# Mutating a minibinder against a VRR-NUC domain-containing protein

The target, a VRR-NUC domain-containing protein from Micromonosporaceae (possibly a single domain of it): MTPRQRNSGMTEAMLQSSILELARHHRLLAFHVYDSRRSAGIGFPDLCIAGPGGVIFAELKNDVLQPTPEQMTWLGTLEAGGAEVYLWRPTQWLDDTIATALARIAKPRAEVSGDAHHG

The starting minibinder, 91 residues long: MSEEKKEILQEFKKKITDSIEEKIESFEKEVKEAEKNNGDFPELKKIGKRFYEEIAKMAKGLFELEESLEENEDVEFEYFGDFSFKIKKKK

The two are predicted to dock like this:
Amino acid sequence: MTPRQRNSGMTEAMLQSSILELARHHRLLAFHVYDSRRSAGIGFPDLCIAGPGGVIFAELKNDVLQPTPEQMTWLGTLEAGGAEVYLWRPTQWLDDTIATALARIAKPRAEVSGDAHHG
Amino acid sequence: MSEEKKEILQEFKKKITDSIEEKIESFEKEVKEAEKNNGDFPELKKIGKRFYEEIAKMAKGLFELEESLEENEDVEFEYFGDFSFKIKKKK
């Protein structure tokens, strides 16, 4: 029984590192995108995570920030192309939403149709 | 896993990372062009699908490589480009 933590103190960088480590454990292709010193890719999602069951693009935010219009455009374009897109916050890490999504795409689609709940 | 196999995986992952960075730059140009035409949504969908398929190909290649290295003890690795490869047993 973990108490719900709305203001966890988890930084965006800590969230990113935790997600990438879990993705590595699942043998997923996972990386963060460099965009800070280039003009290209402004608003591109923070993470791309791919496995046999699909491709996820995730924008990471702390508990209060919202995506920019540029970020929303990128997420919409990628979703239209067939990817799963998410806005992930520390809450989704703590309640295992993120872990469940990673475990699902780590398996071919037919195998991920089973029960995927947090225990 | 042996150090040789770890190096093979590391080099393959580096090829993936380098390719993704290039594709993001190319993808951005295409998206900007499509948006210049009043948000040509059918074109944006086509661009997004192509990018998704490239990422999926890289992931498939990596997963297949990991399985091949686990299934074979002593291997020869040959890379053919475009995230395709061959594993043979050493003689």

The site was a largely hydrophobic face of the target, built from strand residues such as Leu29, Phe31, Val55 and Phe57, the loop residue Phe44, and a helix bearing Trp74 and Leu78. The binder laid two helices across it. Helix 1 reached from target Leu29 to Trp74, and helix 2 ran back from target Ala80 to Arg27, which formed salt bridges with binder Glu66 and Glu70.

All structures and effects on binding were computed, not measured. Each step mutated the incumbent, meaning the best design up to that point.

## 1. Glu35Tyr

Glu35Tyr, in helix 1, ranked lower than the starting design. The glutamate had only grazed target Thr73, whereas tyrosine rested against it, but binder Phe41 lost its contact with target Ala80. The new ring may have cost more in neighbouring packing than it supplied, and it was discarded.

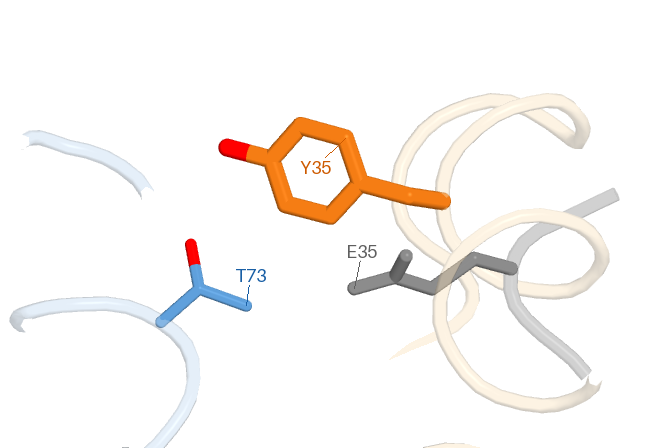
Glu35Tyr beside target Thr73, with the old side chain gray, the new one orange and target residues blue, as in all close-ups. Throughout, dashed lines are the polar contacts of just the one model drawn; only those that persist from model to model count as bonds in the text.

## 2. Glu25Asp

Glu25Asp, in helix 1, left the ranking about level. Glutamate had brushed target Ala40, while the shorter aspartate formed a salt bridge with target Arg38. Binder Lys13 also replaced Ile16 against target Leu29. Water competes for charged groups, which may explain why the bridge brought no clear benefit. The incumbent stayed.

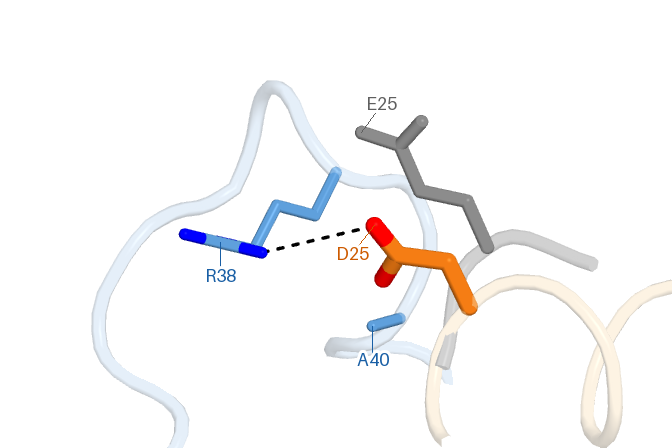
Glu25Asp with target Arg38 and Ala40.

## 3. Ile55Leu

Ile55Leu, in helix 2, made a far poorer predicted binder. Isoleucine had sat against target Cys48 and Val55, and with leucine the binder could no longer be placed reliably. These side chains are equal in size but branch at different carbons, so this part of the sheet appeared to select for shape as well as hydrophobicity.

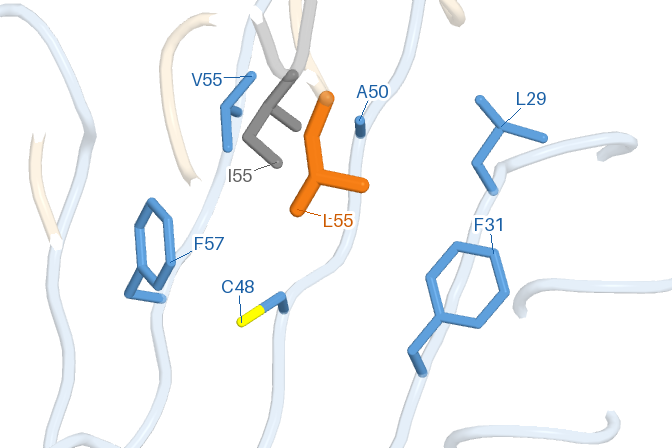
Ile55Leu among target Leu29, Phe31, Cys48, Ala50, Val55 and Phe57.

## 4. Leu62Asp

With Leu62Asp in helix 2, the design ranked lower. Leucine had covered target Leu29, and the mutant's binding position was uncertain. A carboxylate is costly to strip of water and gains little from a hydrocarbon neighbour, a likely reason for the decline.

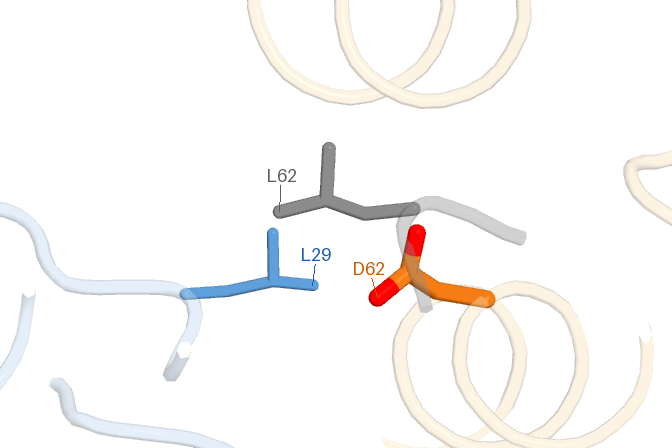
Leu62Asp next to target Leu29.

## 5. Ile20His, Glu35Leu and Leu44Asn

Together, Ile20His and Glu35Leu in helix 1 and Leu44Asn in helix 2 ranked far lower. Binder Ile20 had leaned on target Phe31, while Glu35 and Leu44 had merely skimmed target Thr73 and Thr77, respectively. No dependable arrangement emerged for the mutant. A polar histidine in place of a hydrophobic contact was a plausible cause, though it was not tested alone.

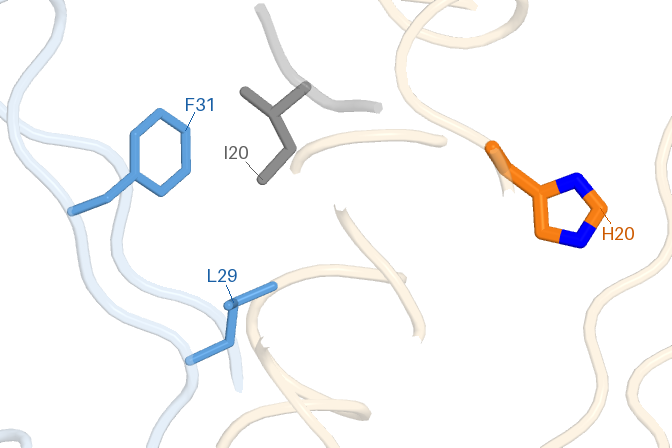
Ile20His near target Leu29 and Phe31, with the variant laid onto the earlier design's pose.

## 6. Ile16Gln, Glu28Met and Glu70Asp

The combination of Ile16Gln, Glu28Met and Glu70Asp was a poorer predicted binder. In helix 1, Ile16 had met target Leu29, and Glu28 had met target Ala40 and Trp74. In helix 2, Glu70 had paired with target Arg27. Added polarity at position 16 or a shorter reach at 70 could have hurt, but the modelled complex was too uncertain to separate the mutations.

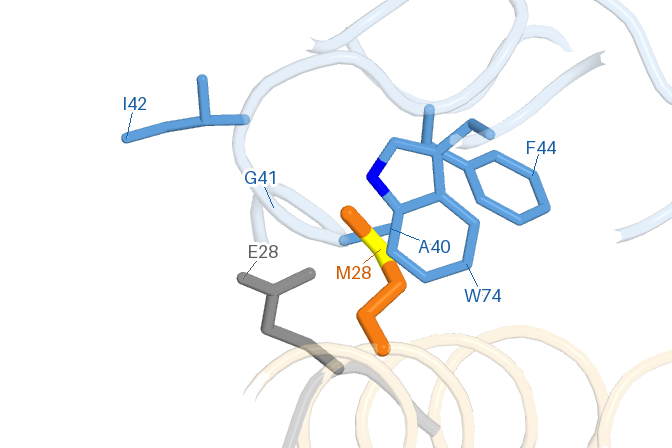
Glu28Met with target Ala40, Gly41, Ile42, Phe44 and Trp74.

## 7. Glu21Asp

Glu21Asp ranked about the same as the incumbent and was not kept. Shortening this helix 1 side chain removed a marginal contact with target Tyr34, suggesting that the glutamate had contributed little.

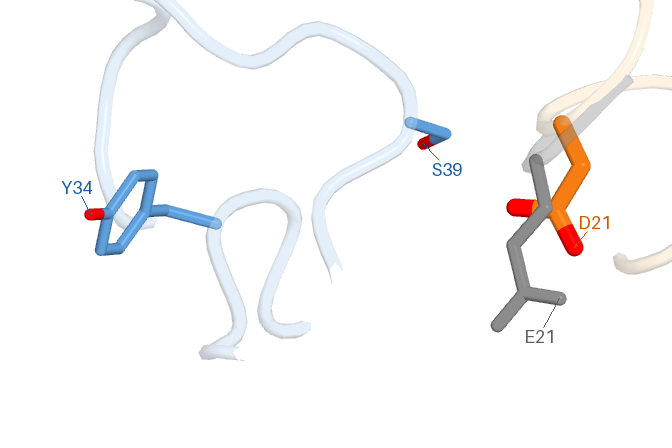
Glu21Asp near target Tyr34 and Ser39.

## 8. Glu25Ser, Phe41Ile and Phe51Leu

Glu25Ser, Phe41Ile and Phe51Leu made no appreciable difference to the ranking. Binder Ser25 only brushed target Arg38, and Ile41 gave up target Ala80. In helix 2, Leu51 retained target Phe44 and Leu78 but exchanged Phe57 for Trp74, while binder Ile55 picked up target Phe57. Helix 1 lost some packing against target Leu29, Ala40 and Trp74. The hydrophobic contacts seemed able to redistribute without net gain, and the incumbent remained.

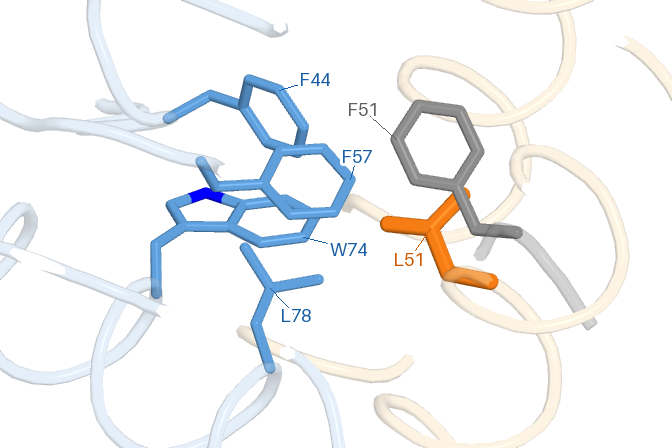
Phe51Leu among target Phe44, Phe57, Trp74 and Leu78.

## 9. Gly48Leu, Ile55Tyr and Glu70Trp

Gly48Leu, Ile55Tyr and Glu70Trp, all in helix 2, ranked far lower. Binder Gly48 had lain close to target Thr77 and Gly81, Ile55 against target Cys48 and Val55, and Glu70 opposite target Arg27. The mutant had no trustworthy placement. Every mutation added bulk, and tryptophan removed a salt-bridging charge. Given step 3, crowding at position 55 was a reasonable but unproven suspect.

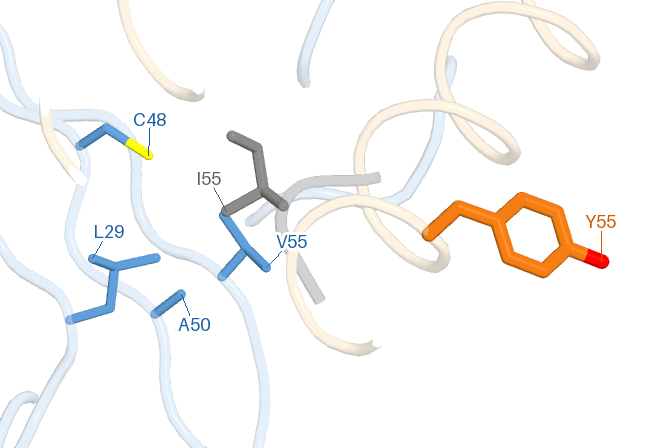
Ile55Tyr with target Leu29, Cys48, Ala50 and Val55, the variant superimposed on the earlier design's pose.

## 10. Lys49Asn, Phe51Tyr and Ala59Leu

Lys49Asn, Phe51Tyr and Ala59Leu, also in helix 2, gave a much poorer predicted binder. The original residues had touched target Gly81, the Phe44/Phe57/Leu78 cluster and Ala50, respectively. Tyrosine may have buried an unpartnered hydroxyl, or leucine may have overfilled a gap suited to alanine. Without a reliable model of the complex, neither idea could be checked.

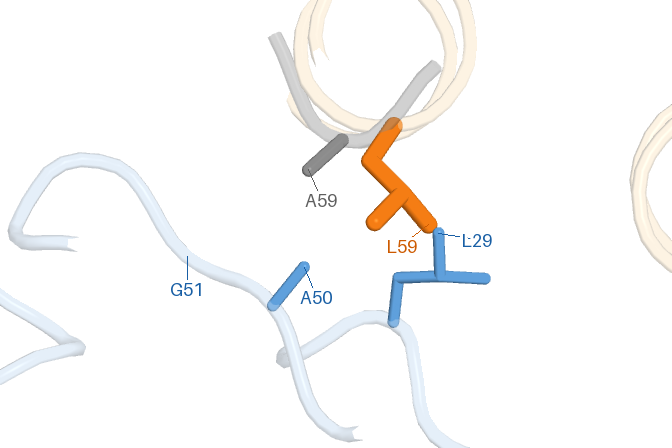
Ala59Leu with target Leu29, Ala50 and Gly51, the variant overlaid on the earlier design's pose.

## 11. Tyr52Glu

After Tyr52Glu in helix 2, the ranking was essentially unchanged. Glutamate kept the contacts with target Val55 and Ala83 but lost Gly82. Binder Val31 moved from target Trp74 to Thr77, and binder Glu28 left target Ala40. The aromatic ring seemed dispensable, perhaps because glutamate's methylene groups supplied enough packing. The starting design remained the incumbent.

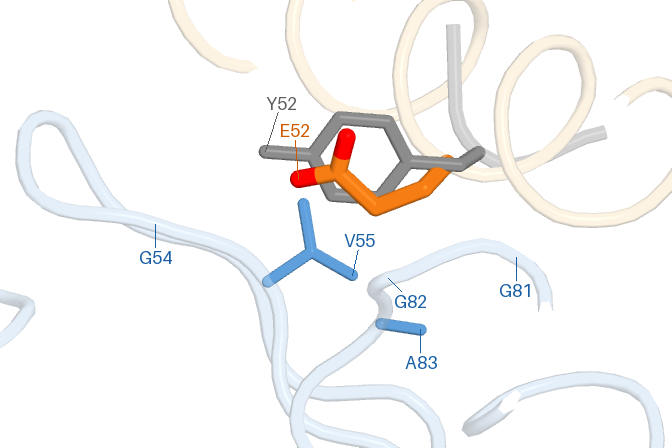
Tyr52Glu with target Gly54, Val55, Gly81, Gly82 and Ala83.

## 12. Thr17Met, Glu21Gln and Gly48Ala

Thr17Met, Glu21Gln and Gly48Ala ranked far higher, and this design became the incumbent. In helix 1, Thr17 had lacked a steady partner, but methionine reached target Leu29 and Phe31. Gln21 traded a glancing contact with target Tyr34 for packing and a hydrogen bond with target Arg37. In helix 2, Ala48 settled against target Thr77, which glycine had hardly reached.

Nearby packing also changed: binder Ile24 gained target Phe31, and binder Glu28 took over target Phe44 from binder Phe51. Each mutation engaged an underused position, and alanine generally stabilises helices relative to glycine, but the credit belonged to the set.

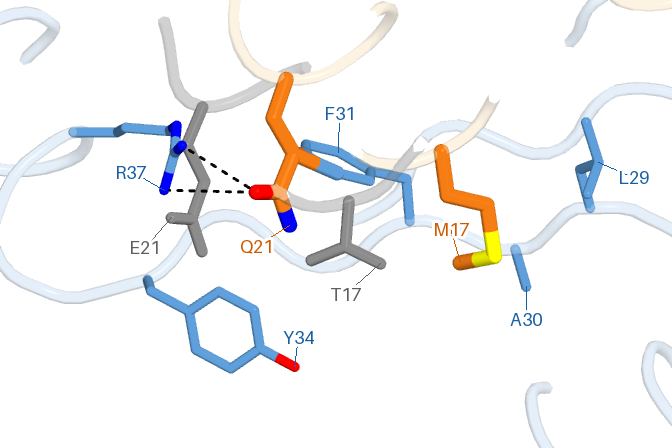
Glu21Gln and Thr17Met with target Leu29, Ala30, Phe31, Tyr34 and Arg37.

## 13. Leu62Phe

Leu62Phe produced a better predicted binder and was carried forward. Like leucine, phenylalanine lay against target Leu29. Binder Phe63 now joined it there, Ile24 reached target Phe57, and Gln21 hydrogen-bonded to the backbone of target Val33. Read alongside the aspartate of step 4, this suggested that position 62 rewarded a broad hydrophobic surface.

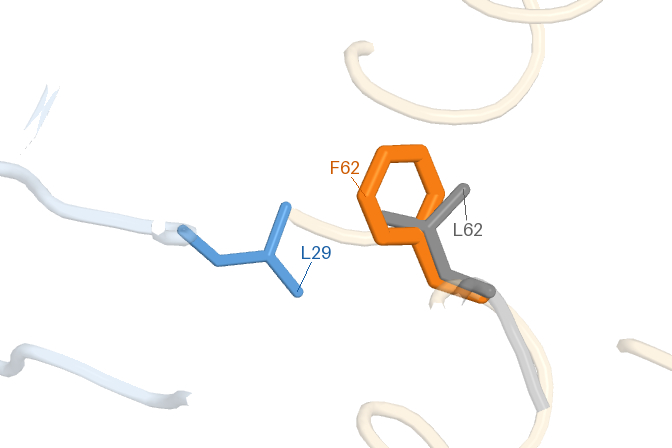
Leu62Phe next to target Leu29.

## 14. Ile16Val, Ala48Glu and Phe63Met

Adding Ile16Val, Ala48Glu and Phe63Met sent the design far lower in the ranking. Val16 lost a faint contact with target Leu29. Glu48 still met target Thr77, but brought a charge near a largely nonpolar patch. In helix 2, Phe63 had spanned target Leu28, Leu29, Ala50, Gly51 and Pro52, of which methionine kept only Gly51 and Pro52. Binder Ile24 and Phe41 also lost target Phe57 and Ala80, respectively. The charge or the thinner packing could have been responsible, and the incumbent stood.

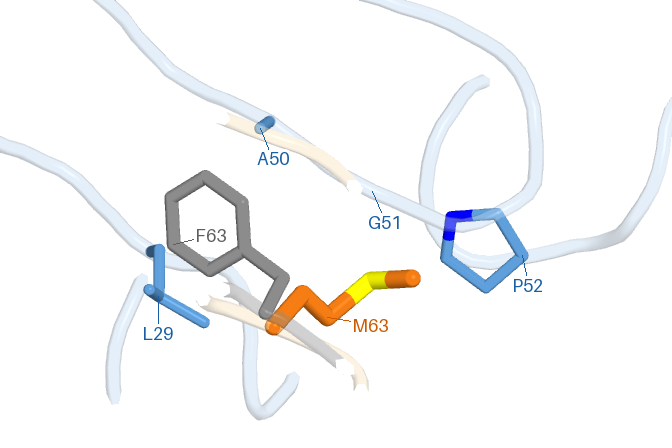
Phe63Met with target Leu29, Ala50, Gly51 and Pro52, the old binder laid onto the new pose.

## 15. Lys13Arg, Ala48Leu and Phe63Tyr

Lys13Arg, Ala48Leu and Phe63Tyr yielded a far poorer predicted binder. Arg13, in helix 1, stayed on target Leu29, and Leu48 extended beyond target Thr77 to Trp74 and Leu78. Tyr63 gave up some packing but hydrogen-bonded to the target backbone at Arg27, Leu29 and Ala50.

However, the binder shifted: Ile24 lost target Phe44 and Phe57, and Gln21 lost its bond to target Val33. The larger side chains may have levered helix 1 out of place, a reminder to look beyond a mutation's own contacts.

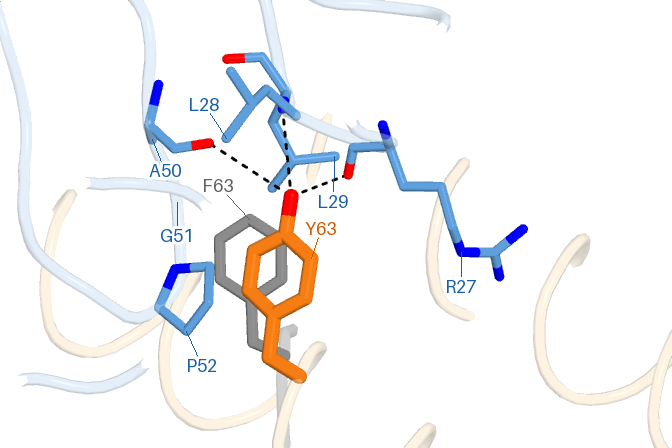
Phe63Tyr with target Arg27, Leu28, Leu29, Ala50, Gly51 and Pro52.

## 16. Met17Ile, Glu25Asp and Glu28Ile

Met17Ile, Glu25Asp and Glu28Ile, all in helix 1, ranked higher than the incumbent from step 13 and were kept. Ile17 held target Phe31 but released Leu29, and Asp25 had no stable partner. Glu28 had hydrogen-bonded to target Tyr34 and touched Trp74, whereas isoleucine nestled among target Ala40, Gly41, Phe44 and Trp74. Binder Gln21 switched its backbone bond from target Val33 to Tyr34, and Ile55 gained target Phe57. Fuller nonpolar packing at position 28 was a plausible explanation, though no variant isolated it.

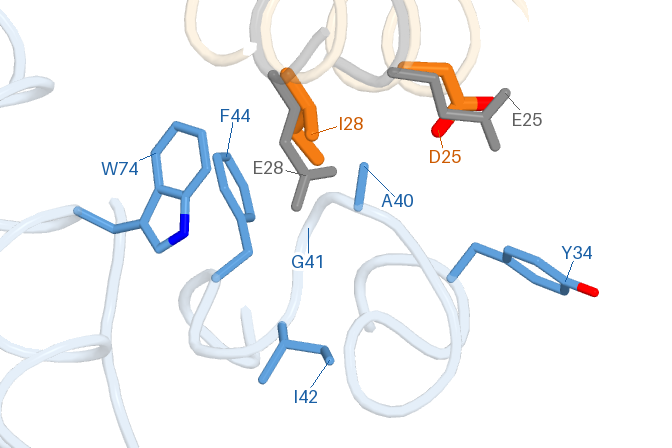
Glu28Ile and Glu25Asp with target Tyr34, Ala40, Gly41, Ile42, Phe44 and Trp74.

## The final design

The best design came from step 16 and ranked far higher than the start, with a confidently predicted interface. It carried Thr17Ile, Glu21Gln, Glu25Asp, Glu28Ile, Gly48Ala and Leu62Phe.

Its sequence: MSEEKKEILQEFKKKIIDSIQEKIDSFIKEVKEAEKNNGDFPELKKIAKRFYEEIAKMAKGFFELEESLEENEDVEFEYFGDFSFKIKKKK

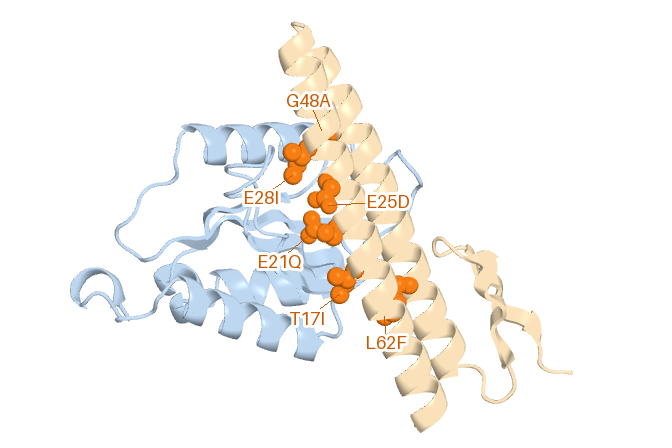
The whole final complex, with the target pale blue, the binder pale orange and side chains that differ from the start as orange spheres.

## What this target wants from a binder

The predictions favored a continuous hydrophobic face across both helices. On helix 1, Ile17, Ile20 and Ile24 covered target Phe31, while Phe27 and Ile28 met target Phe44 and Trp74. On helix 2, they favored small Ala48 against target Thr77, beta-branched Ile55 against target Val55 and Phe57, and aromatic Phe62 and Phe63 around target Leu29. Polar contacts completed the interface: binder Gln21 bonded to the backbone of target Tyr34, binder Lys32 paired with target Glu70, and binder Glu66 and Glu70 paired with target Arg27. Binder positions 25 and 52 tolerated the changes tried.

The clearest binder mutations to avoid were leucine at 55, aspartate at 62 and tyrosine at 35. Evidence from combinations alone also argued against histidine at 20, bulk or charge at 48, bulk at 59 and replacing Phe63. Extra contacts did not guarantee a higher rank, particularly when established packing was lost in exchange.